Side-chain swaps in a nanobody against Arabidopsis LIP1

The target is triacylglycerol lipase 1 (LIP1) from Arabidopsis thaliana: SHLLHGSPVNSLCADLIHPANYSCTEHSIQTKDGYILALQRVASLGPRLQSGPPVLLQHGLFMAGDVWFLNSPKESLGFILADHGFDVWVGNVRGTRYSYGHVTLSDTDKEFWDWSWQDLAMYDLAEMIQYLYSISNSKIFLVGHSQGTIMSFAALTQPHVAEMVEAAALLCPISYLDHVTAPLVERMVFMHLDQMVVALGLHQINFRSDMLVKLVDSLCEGHMDCTDFLTSITGTNCCFNASKIEYYLDYEPHPSSVKNIRHLFQMIRKGTFAQYDYGYFKNLRTYGLSKPPEFILSHIPASLPMWMGYGGTDGLADVTDVEHTLAELPSSPELLYLEDYGHIDFVLGSSAKEDVYKHMIQFFRAKVKSSSW

The starting nanobody, numbered sequentially rather than by an antibody scheme, is: EVQLLESGGGLVQPGGSLRLSCAASGFTFSDHSMDWVRQAPGKGPEWVSGIDDSGEWTYYADSVKGRFTISRDNSKNTLYLQMNSLRAEDTAVYYCAKEGYTLQGEFDHRGQGTLVTVSS

Every structure and outcome here is computed rather than measured, with each effect resting on how a structure prediction model scores the interface.

The first mutant, Q104N in the binder's CDR3, probably scores below the starting design, which remains the template. Q104 lies against target loop residues G52 and P53, whereas the shorter asparagine leaves them and makes a backbone hydrogen bond to target S372. Elsewhere the binder gains contacts with target R48 and I80, but loses hydrogen bonds to K358 and Q362 and a salt bridge to K367. These losses may outweigh the gains.

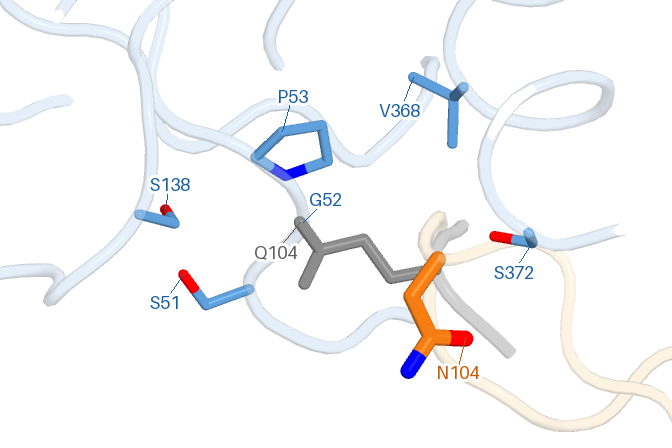
Q104N is shown with the old side chain in gray, the new one in orange and target residues, including G52, P53 and S372, in blue. Dashes in these pictures mark polar contacts in a single prediction; the text follows the consensus of the predictions, so the two can differ.

The CDR2 swap E56W scores far below the template. Binder E56 makes a backbone hydrogen bond to target K358 and sits near the like charge of target E354. With tryptophan there, the model finds no reliable placement for the nanobody, suggesting that this site cannot accommodate so bulky a ring.

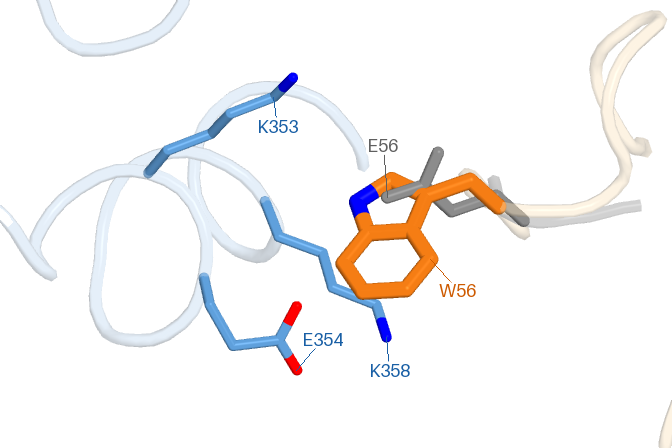
E56W is shown with target K353, E354 and K358.

At the same position, E56S scores above the template and replaces it. Serine keeps the backbone hydrogen bond to target K358 and removes the negative charge beside target E354. The likely benefit is relief from repulsion without added bulk.

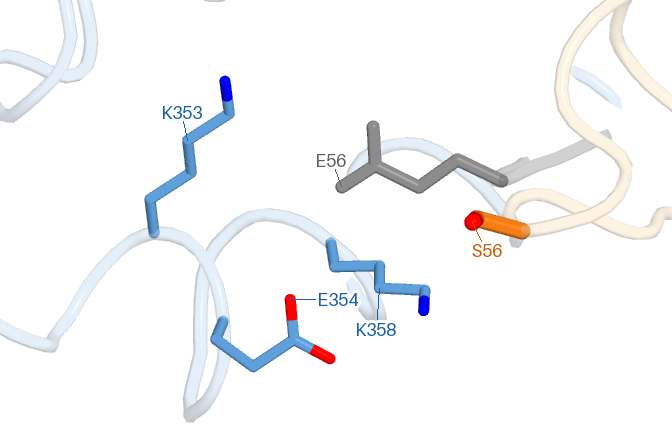
E56S is shown with target K353, E354 and K358.

With Y59V, also in CDR2, the score falls far below that of the template. Binder Y59 rests on the helical target residues Q362, R365 and A366 and hydrogen-bonds to R365. The valine mutant yields no dependable complex, plausibly because a short, branched side chain supplies neither the ring's broad face nor its hydroxyl.

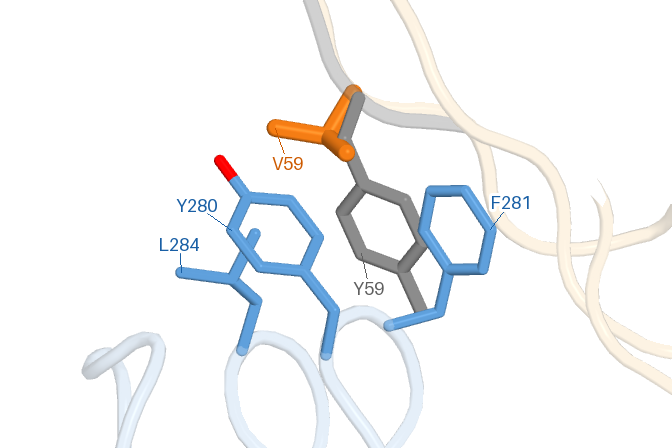
Y59V is shown with the old binder overlaid on the new pose, alongside target Y280, F281 and L284.

Back in CDR3, Q104H scores slightly below the template. The glutamine touches only target P53 in this background, while histidine lies against S51, G52 and P53, hydrogen-bonds to the backbone of the first two and adds a backbone bond to S372. However, binder E99 and L103 both lose contact with target R365, which may cancel the local gain.

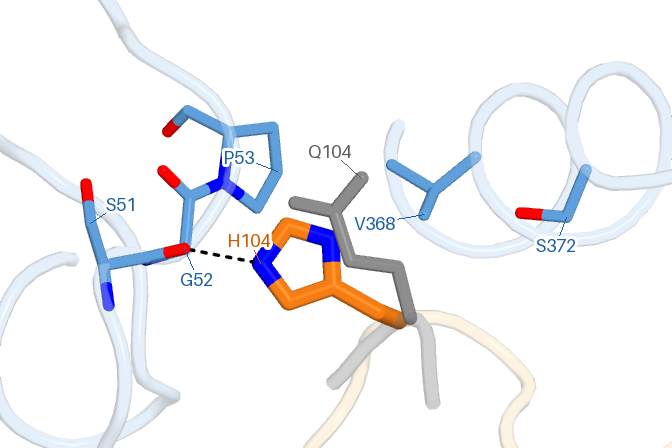
Q104H is shown with target S51, G52, P53 and S372.

The Q104L mutant also comes in slightly below the template. Leucine trades the contact with target P53 for Q50, S51 and G52. Its binder neighbor L103 gains target H84 and a backbone bond to R365, but leaves P53 and F86. A medium-sized hydrophobic side chain thus seems to redistribute the packing without improving it.

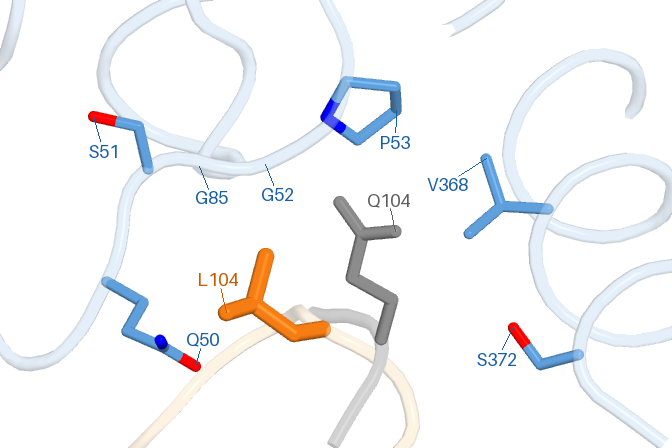
Q104L is shown with target Q50, S51, G52 and P53.

Q104W scores above the template and is carried forward with E56S. Where glutamine reaches only target P53, tryptophan spans loop residues S51, G52, P53, G85 and F86 and helical residues R365 and V368. It also hydrogen-bonds to the target backbone at H84 and G85. The indole, a broad ring with a hydrogen-bond donor, appears to fill the space between loops and helix well enough to offset losses such as the salt bridge from binder E99 to target R365.

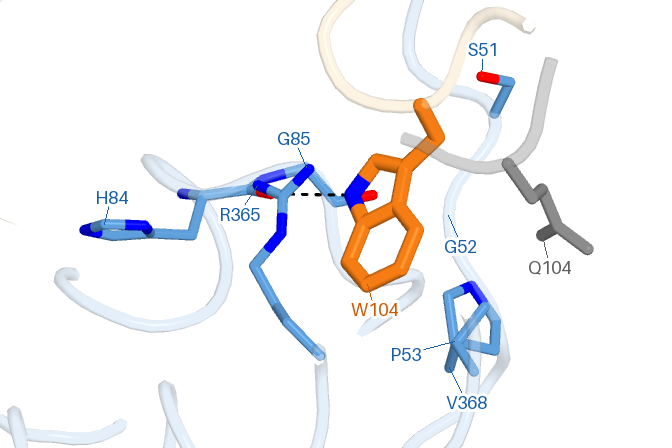
Q104W is shown with target G52, P53, H84, G85, R365 and V368.

In CDR2, W57H scores far below this new template. Binder W57 nestles against target H84, K358 and I361, and with histidine the nanobody's position becomes uncertain. The smaller, more polar ring probably cannot cover the nonpolar surface offered by the isoleucine and the lysine's carbon chain.

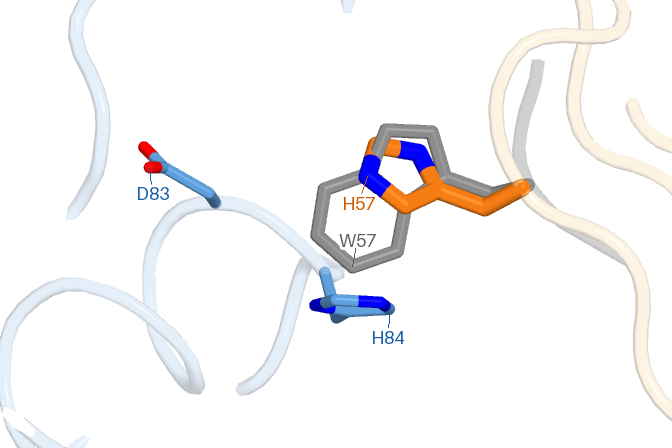
W57H is shown with the old binder overlaid on the new pose, alongside target D83 and H84.

The CDR1 swap S33K puts the score far below the template's. Binder S33 has no consistent target contact, and the lysine mutant gives no trustworthy structure, so contacts do not explain the result. One possibility is repulsion between the new positive charge and nearby target R365.

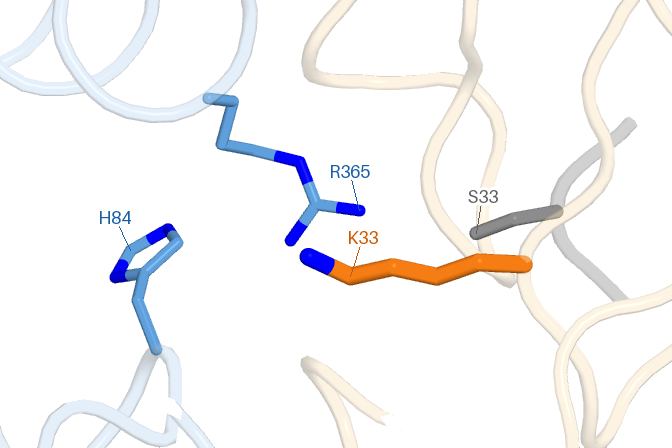
S33K is shown with target H84 and R365.

S33H scores about level with the template and is not kept. Unlike serine, histidine reaches target R48 and R365, but it only grazes them. Binder E99 regains its salt bridge to R365 and hydrogen bonds form to target P47 and R48, while binder T102, L103 and W104 each lose some packing. The changes appear to balance.

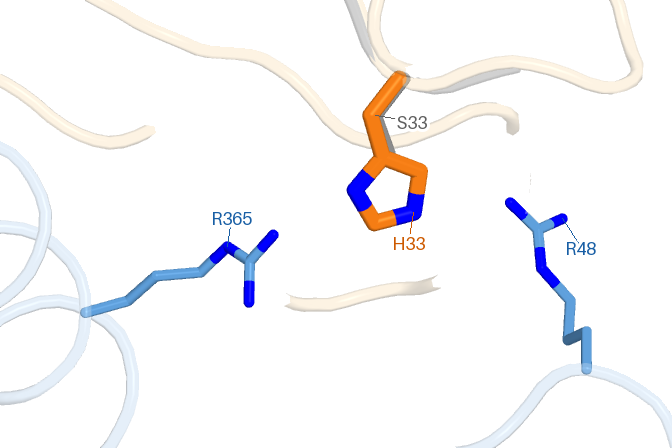
S33H is shown with target R48 and R365.

The D53Y mutant, altered in CDR2, scores below the template. Binder D53 forms a salt bridge with target R48, whereas tyrosine merely leans on that arginine. Although binder D31 picks up a salt bridge and a backbone hydrogen bond to R48, these apparently do not replace the charge pairing from position 53.

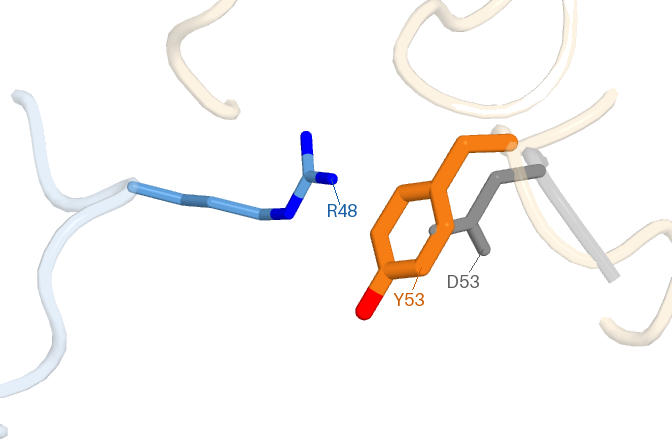
D53Y is shown with target R48.

S33Y scores slightly above the template and joins the retained swaps. In place of a serine with no lasting partner, tyrosine lies against target R365, whose flat charged group generally suits an aromatic neighbor. Binder E99 recovers its salt bridge to R365, binder D31 and F107 gain contacts with target R48 and K369 respectively, and binder W104 loses its hydrogen bond to target G85. The small benefit may reflect a neutral ring that reaches farther than histidine.

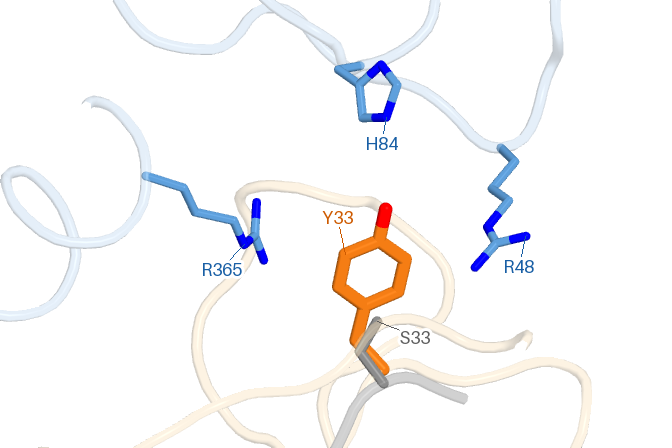
S33Y is shown with target R48, H84 and R365.

Against the updated template, F107W in CDR3 scores slightly below. Binder F107 sits against target K369 and W373, while tryptophan only brushes K369. The binder's framework residues V37 and W47 also stop packing against W373, although W47 gains a backbone hydrogen bond to it. The larger ring seems to disturb the hydrophobic cluster around this target tryptophan.

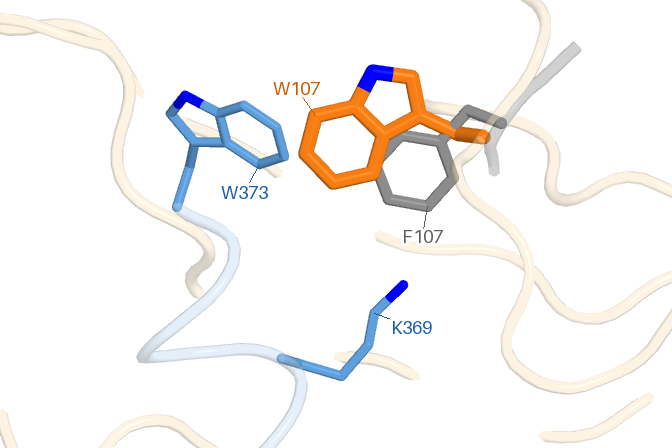
F107W is shown with target K369 and W373.

The CDR2 mutant Y59G scores far below the template. Glycine removes the ring that covers target Q362 and R365, and the model no longer settles on a binding arrangement. Added backbone flexibility may contribute, but the similar result with valine points to loss of the tyrosine side chain as the shared cause.

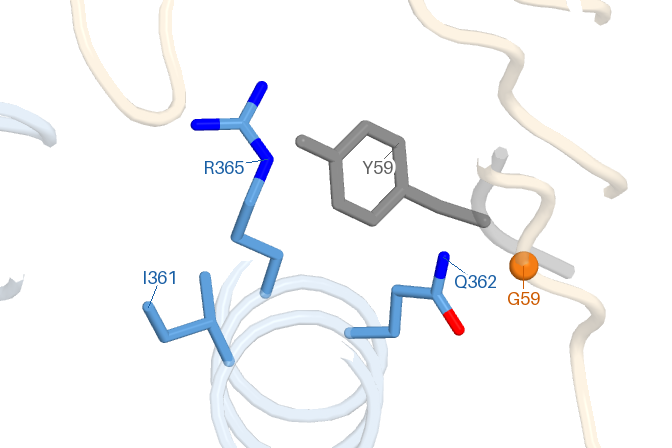
Y59G is shown with target I361, Q362 and R365.

The best design combines S33Y, E56S and Q104W, scores far above the start and has a confidently predicted interface. Its sequence is: EVQLLESGGGLVQPGGSLRLSCAASGFTFSDHYMDWVRQAPGKGPEWVSGIDDSGSWTYYADSVKGRFTISRDNSKNTLYLQMNSLRAEDTAVYYCAKEGYTLWGEFDHRGQGTLVTVSS

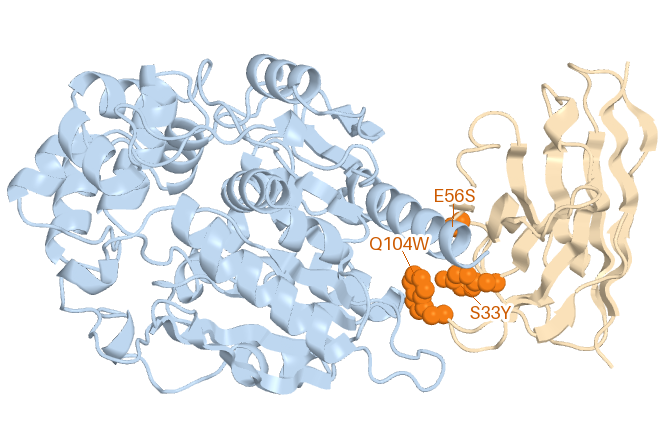
The whole final complex is shown with the target in pale blue, the binder in pale orange and the side chains from S33Y, E56S and Q104W as orange spheres.

Overall, the predictions favor a binder that lays aromatic side chains along the target's helical stretch from K358 to S370 and the loops beside it. They favor tryptophan at binder position 57 against target H84, K358 and I361, tyrosine at 59 against Q362 and R365, and tryptophan at 104 between the loops and the helix. Tyrosine at 33 adds a little by meeting target R365. Binder V37, P45, W47 and F107 enclose target W373, with phenylalanine slightly preferred to tryptophan at 107.

Around these rings, the predictions favor complementary charge: aspartate at binder position 53 for target R48, and a small neutral residue at 56 near target E354. Binder D35, D62, K65 and E99 also form modelled salt bridges, though no swap tests them. The changes expected to weaken binding most are shrinking the aromatic residues at 57 or 59, adding bulk at 56 and placing a positive charge at 33.